# Designing an antibody Fv against a DUF1127 protein

The target is a DUF1127 domain-containing protein from unclassified Alphaproteobacteria: MSIATRIAHEIPSALAVAKEVMASVSGFFSAFSRANSAAHAYDRLNHLSDAQLAARGLSREMLGEYISDMYLTD

The starting antibody Fv is: VH: EVQLVESGGGLVQPGGSLRLSCAASGFIVRRRGIHWVRQAPGKGLEWVAYIYARAGTTSYADSVKGRFTISADTSKNTAYLQMNSLRAEDTAVYYCAREDQYLDSDDDGEVVPVFEYWGQGTLVTVSS VL: DIQMTQSPSSLSASVGDRVTITCRASQSIGSLLAWYQQKPGKAPKLLIYSASTLQSGVPSRFSGSRSGTDFTLTISSLQPEDFATYYCQQSFIVRWTFGQGTKVEIK

Predicted complex (target, then binder):
Amino acid sequence: MSIATRIAHEIPSALAVAKEVMASVSGFFSAFSRANSAAHAYDRLNHLSDAQLAARGLSREMLGEYISDMYLTD
Amino acid sequence: EVQLVESGGGLVQPGGSLRLSCAASGFIVRRRGIHWVRQAPGKGLEWVAYIYARAGTTSYADSVKGRFTISADTSKNTAYLQMNSLRAEDTAVYYCAREDQYLDSDDDGEVVPVFEYWGQGTLVTVSS
Amino acid sequence: DIQMTQSPSSLSASVGDRVTITCRASQSIGSLLAWYQQKPGKAPKLLIYSASTLQSGVPSRFSGSRSGTDFTLTISSLQPEDFATYYCQQSFIVRWTFGQGTKVEIK
Repeated sequence: MSIATRIAHEIPSALAVAKEVMASVSGFFSAFSRANSAAHAYDRLNHLSDAQLAARGLSREMLGEYISDMYLTD
Repeated sequence: EVQLVESGGGLVQPGGSLRLSCAASGFIVRRRGIHWVRQAPGKGLEWVAYIYARAGTTSYADSVKGRFTISADTSKNTAYLQMNSLRAEDTAVYYCAREDQYLDSDDDGEVVPVFEYWGQGTLVTVSS
Repeated sequence: DIQMTQSPSSLSASVGDRVTITCRASQSIGSLLAWYQQKPGKAPKLLIYSASTLQSGVPSRFSGSRSGTDFTLTISSLQPEDFATYYCQQSFIVRWTFGQGTKVEIK
């Protein structure tokens, strides 16, 4: 399996996960939508300077964990 | 459903101590920013303190720094506000609120902290 | 700390009136401002975040705007359920601060 196939698989794998969630539980869109929102939120916060993050009470080190807690748990 | 329930308020003398509890359900306290916001009778809202227990991050308003301590107990899914050296001006309804980070829906959307979920409040009266 | 100066402190209005509340930040906060509604005996309710973005489930008669460090909450046609106290809040710098509140009363 090529690297290009693995990269393409991540995108198709996210779609496959979304379809599986839709098939098994009411609210399947919720999980896929939250993953997209988490990626956007992480990207926006990660573009801030270290000083800007500190002003909000955040650090760059905590961002991945923080966003995961906010969007991907529960 | 997300719920926050404050308790531990009451009447206390100046210089006394009191511990407030914020019991949470529908989410894990350790994984969210938890804030205390107070409101003196007939007055406006005043932010008091913040904890994000997963990272060990806390912050306090100048009016309470050195006297109040915010903490969380993961096993009880509860945040606490330990209030020492209480003063008459600390008399207020104390709310706990969960921080959410919303992505603005507009094109250049920012991630902004908001307080969507609040408890019902608990009254602290500091009087001789 | 950033001071949030809110005006007016109170106003009287009739159902159907257009109501405007202003909030000024003591320094630049970008669009990191939220508006809350509070009724007696209740916790605050989020109306608007990011200065102008309406929270889900909030009626479209509510709107927010920003000009520099001046922020405005507008209720285009006041309804009976809108009689409450309104607060702005900055979230630009930790030690977040609220405006003093604006009480909207029935004339």

The site is mostly helical. It includes target H40, A41, R44 and L45, a patch around A55 and R56, and a stretch from M62 to D74 that mixes methionines, tyrosines and acidic residues.

Binder residues are marked VH or VL, and unmarked residues belong to the target. Numbering is sequential along each chain. All structures and binding outcomes are computed predictions, with no experiment behind them.

## The CDR loops around R44, R56 and D69

Q: Does VH R32P + VL L32V + VL W96D favour or disfavour binding?

A: It is predicted to disfavour binding, so the starting design remains the running best. Beforehand, VH R32 hydrogen-bonds to the backbone of D69 and M70 and lies against M70, while VL L32 rests on R56 and VL W96 grazes it. The mutant cannot be placed reliably on the target, so its contacts are unknown, and no single mutation can be blamed.

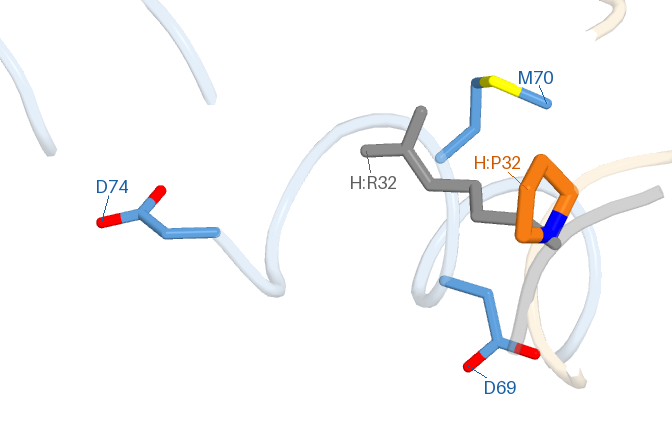
VH R32P near target D69, M70 and D74, with the old side chain gray, the new one orange and target residues blue. Throughout, dashed lines are the polar contacts of just the one model drawn; only those that persist from model to model count as bonds in the text.

Q: Does VH D108R hurt binding?

A: No, predicted binding is essentially unchanged, and the mutation is not kept. Both residues hydrogen-bond to R44 through their own backbone, which may be why reversing the charge matters so little.

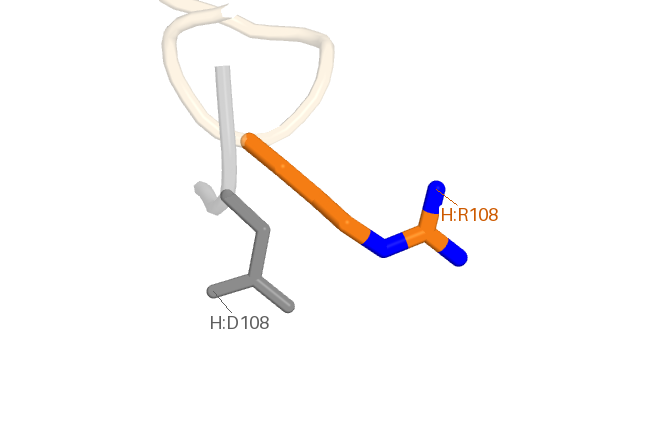
VH D108R, with no target residue near enough to draw.

Q: Suppose VL V94E is swapped in. Is that an upgrade?

A: No, the prediction is more of a wash, and valine stays. Glutamate keeps the backbone-to-backbone hydrogen bond with A55 and the packing on R56. It also reaches G57, but forms no salt bridge.

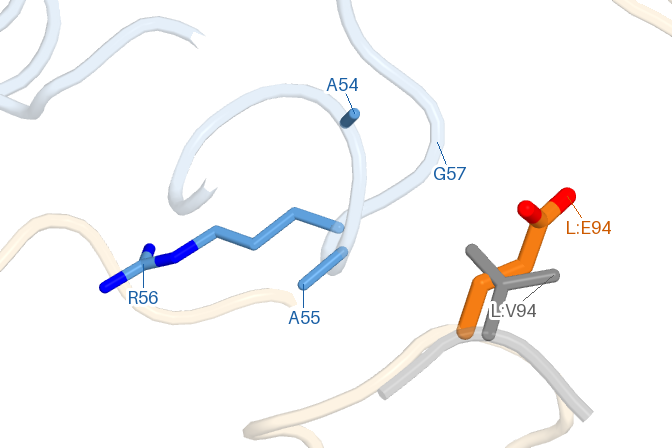
VL V94E beside target A54, A55, R56 and G57.

Q: Does VH R31F + VH Y52R + VL L32F leave binding unchanged?

A: Yes, modelled binding is about the same, and none is carried forward. VH F31 still meets D69 and T73, and VL F32 still meets R56. VH R52 keeps tyrosine's contact with Y66 but trades M62 packing and a hydrogen bond to D69 for bonds to the backbone of R56 and G57. Gains and losses may cancel.

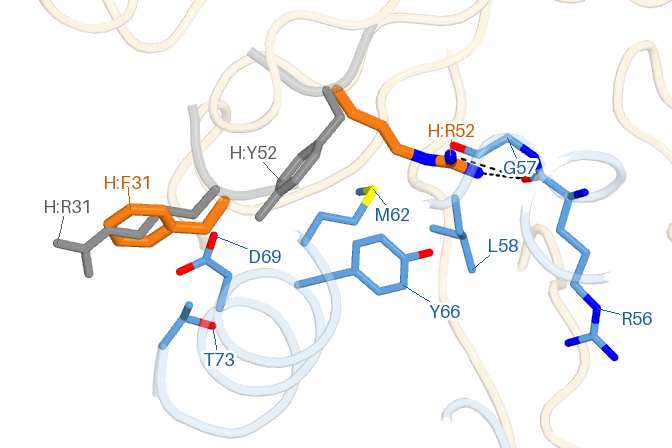
VH Y52R and VH R31F with target R56, G57, L58, M62, Y66, D69 and T73.

## CDR-H1 and CDR-H2 along the Y66 helix

Q: Does VH G33V raise, lower or preserve binding?

A: It raises predicted binding and joins the running best. Glycine only brushes M70, whereas valine lightly touches both Y66 and M70. Elsewhere, VH L103 gains packing on R44. Valine may fill a little nonpolar space or steady the loop, though such light contacts do not settle the cause.

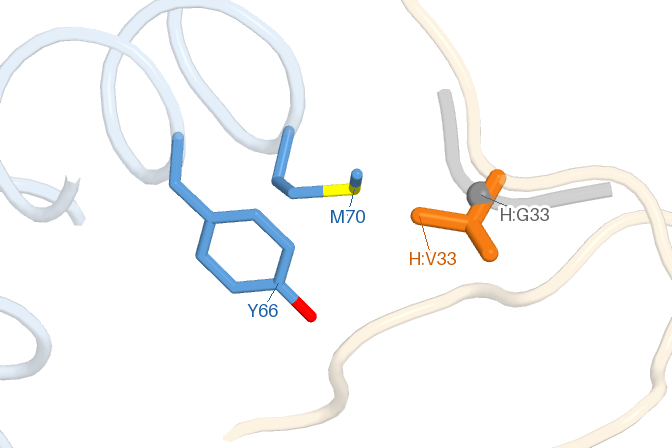
VH G33V next to target Y66 and M70.

Q: Does VH R31A favour or disfavour binding?

A: It is predicted to do neither and is set aside. In the running best, VH R31 lies against D69 and T73 and forms a salt bridge with D69. Alanine retains only the D69 packing, suggesting that this bridge contributes little.

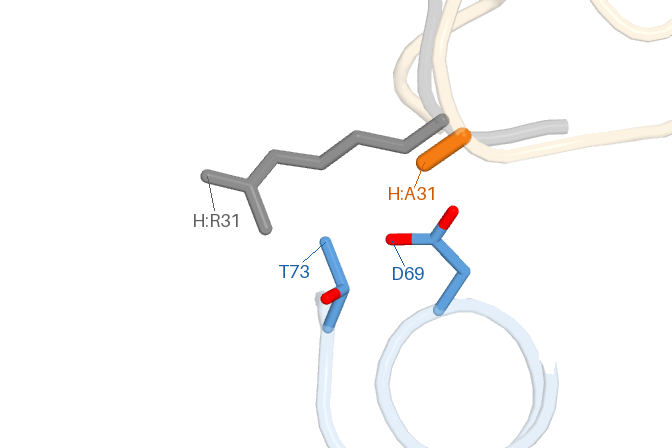
VH R31A with target D69 and T73.

Q: Does VH Y52H hurt binding?

A: Yes, it hurts predicted binding, so tyrosine stays. Histidine still meets Y66 but loses the M62 contact and the hydrogen bond to D69, while VH L103 comes off R44. The smaller ring probably cannot span the same partners.

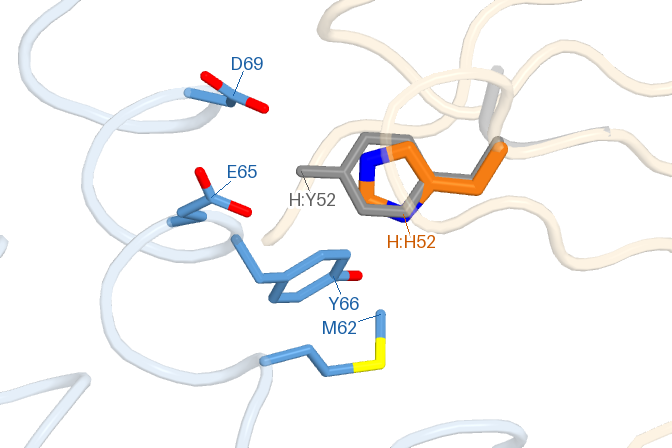
VH Y52H among target M62, E65, Y66 and D69.

## The CDR3 loops and CDR-H1 across the site

Q: Would VH D106N + VH G109D + VL V94Y be an upgrade?

A: No, it is computed to be a wash, and the running best stands. VH N106 loses a faint contact with R44, and VH D109 hydrogen-bonds to H40 in place of glycine's backbone bond to R44. VL Y94 keeps valine's contacts with A55 and R56. Meanwhile, VH E110 gains a salt bridge with R44, and VH L103 shifts from R44 to A41.

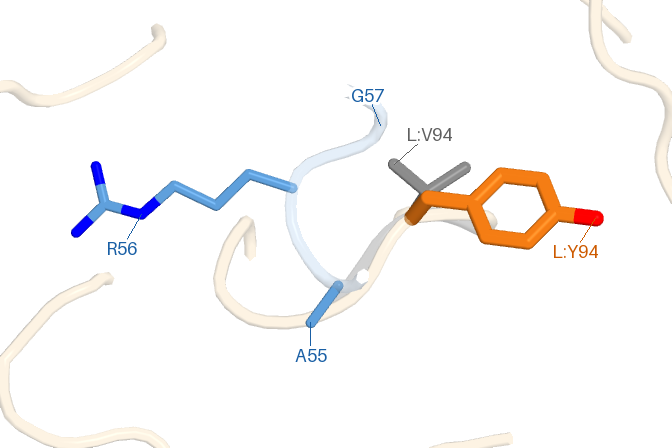
VL V94Y beside target A55, R56 and G57.

Q: Does VH R31K leave binding unchanged?

A: Yes, the prediction hardly moves, and lysine is not adopted. It lies against D69 and T73 without arginine's salt bridge, again suggesting that the bridge is dispensable. VH D108 gains a backbone hydrogen bond to R44 as VH L103 loses contact there.

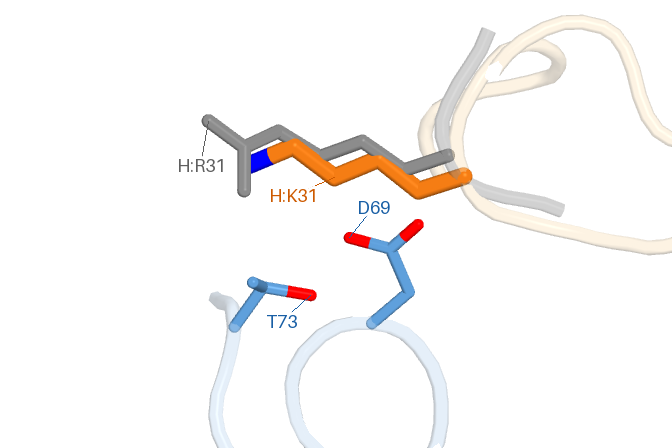
VH R31K with target D69 and T73.

Q: Does VH Q101V raise, lower or preserve binding?

A: It raises modelled binding and is carried forward. Valine gives up glutamine's hydrogen bond to Y66 but keeps the packing on Y66 and M70 and the backbone bond to Y71. A nonpolar side chain plausibly suits these aromatic and methionine neighbours better.

Changes elsewhere may contribute. VH Y52 gains hydrogen bonds to the backbone of E65 and Y66, and the VH D108 backbone bonds to R44, although VH L103 leaves R44.

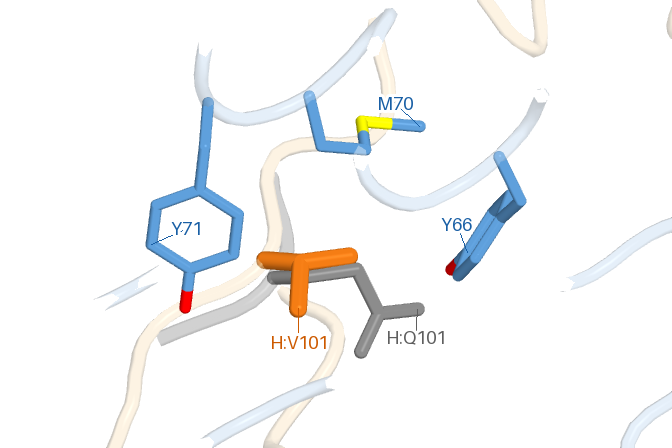
VH Q101V against target Y66, M70 and Y71.

Q: Does VH V101L + VL L32V + VL I93W favour or disfavour binding?

A: Neither, by prediction, so the running best is retained. VH L101 keeps valine's contacts and adds packing on Y71. VL V32 skims R56 as leucine does, and VL W93 turns a glancing contact with A55 into packing. VH E99 gains contact with M70 and VL F92 with R56, but VH R32 loses a salt bridge with D74. Extra packing brings no evident net benefit here.

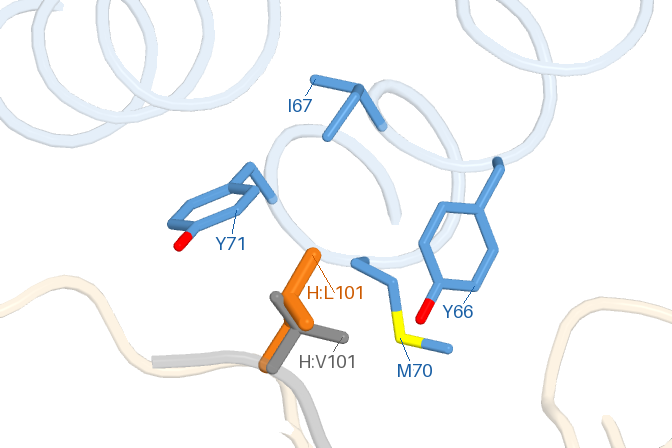
VH V101L with target Y66, I67, M70 and Y71.

## The R44 and R56 patch

Q: Does VH E110D + VH F115L + VL L32F hurt binding?

A: No, it is predicted to help, and all three enter the running best. VH E110 forms a salt bridge with R56 alone, whereas the shorter aspartate pairs with both R44 and R56 and rests against R44. VL F32 packs against R56, which leucine only skims. Neither residue at VH 115 makes a lasting target contact.

VH L103 also gains contact with S37, while VH R31 leaves T73, VH V111 leaves R44, and VH R32 loses its bridge to D74. Engaging both arginines is a plausible source of the gain, but no mutation is tested alone.

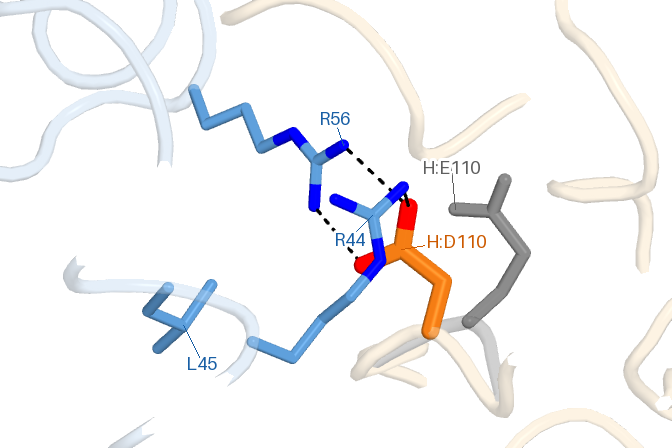
VH E110D with target R44, L45 and R56.

## The VH contacts around Y66, M70 and H40

Q: Suppose VH V33G is swapped in. Is that an upgrade?

A: No, it is a predicted downgrade, and valine remains. VH V33 by now packs against M70, which glycine scarcely reaches. Valine is thus preferred in two backgrounds, consistent with a benefit from a small nonpolar side chain here.

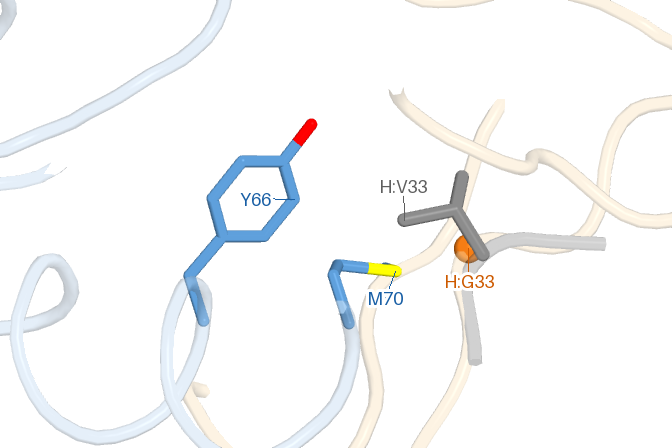
VH V33G next to target Y66 and M70.

Q: Does VH Y52Q leave binding unchanged?

A: No, predicted binding falls sharply, and the mutant is dropped. Glutamine keeps only the M62 contact, losing Y66 packing and the hydrogen bonds to D69 and the backbone of E65 and Y66. Packing also disappears between VH R54 and D69, VH A55 and M62, and VH D110 and R44.

VH V33 gains contact with Y66 and VH R54 a salt bridge with E65, apparently too little to compensate. Of the residues tried at VH 52, only glutamine loses Y66, which may explain the size of the drop.

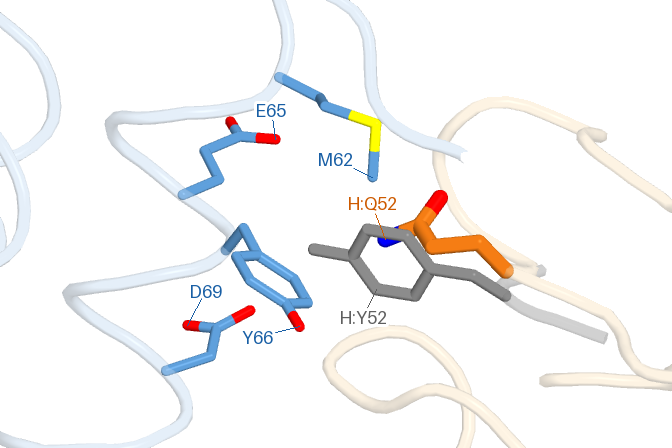
VH Y52Q among target M62, E65, Y66 and D69.

Q: Does VH R32N + VH L103E + VL I93N raise, lower or preserve binding?

A: It greatly lowers predicted binding and is not kept. VH N32 loses arginine's hydrogen bonds to the backbone of D69 and T73 and merely grazes M70. VH E103 exchanges leucine's packing on S37, H40 and A41 for a hydrogen bond to the A41 backbone. VL N93, like isoleucine, hardly meets A55, and VH D110 stops packing against R44. The VH mutations seem the likelier causes, but their effects cannot be separated.

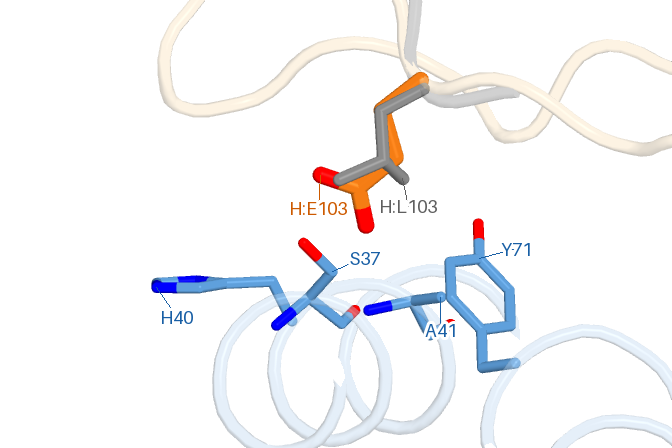
VH L103E with target S37, H40, A41 and Y71.

## The whole interface

The overall best carries VH G33V + VH Q101V + VH E110D + VH F115L + VL L32F. It is predicted to bind far better than the start, with moderate confidence in the modelled interface.

Its sequence is: VH: EVQLVESGGGLVQPGGSLRLSCAASGFIVRRRVIHWVRQAPGKGLEWVAYIYARAGTTSYADSVKGRFTISADTSKNTAYLQMNSLRAEDTAVYYCAREDVYLDSDDDGDVVPVLEYWGQGTLVTVSS VL: DIQMTQSPSSLSASVGDRVTITCRASQSIGSFLAWYQQKPGKAPKLLIYSASTLQSGVPSRFSGSRSGTDFTLTISSLQPEDFATYYCQQSFIVRWTFGQGTKVEIK

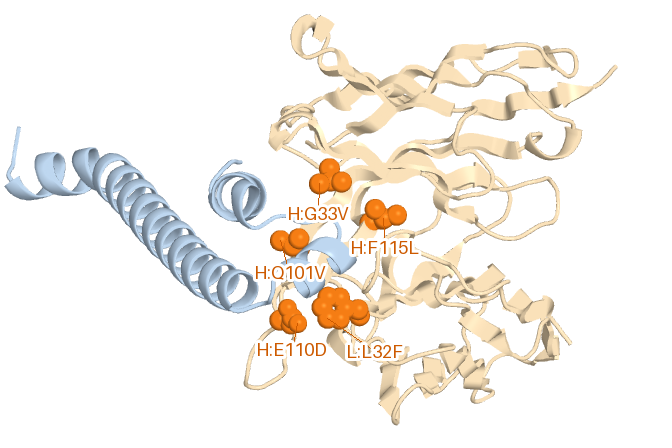
The final complex, with the target pale blue, the binder pale orange and side chains that differ from the start as orange spheres.

The predictions favour compact nonpolar side chains at VH 33 and VH 101, facing the Y66 and M70 surface, and tyrosine at VH 52, which combines packing with hydrogen bonds. Single mutations support all three choices. Combined mutations suggest, less firmly, aspartate at VH 110 for R44 and R56, phenylalanine at VL 32 against R56, arginine at VH 32 for the backbone near D69, and leucine at VH 103 beside H40.

The predictions argue against glycine at VH 33, histidine or glutamine at VH 52, and combinations that strip away the contacts of VH R32 and VH L103. VH 31, VH 108 and VL 94 tolerate the substitutions tried but show no predicted gain from them.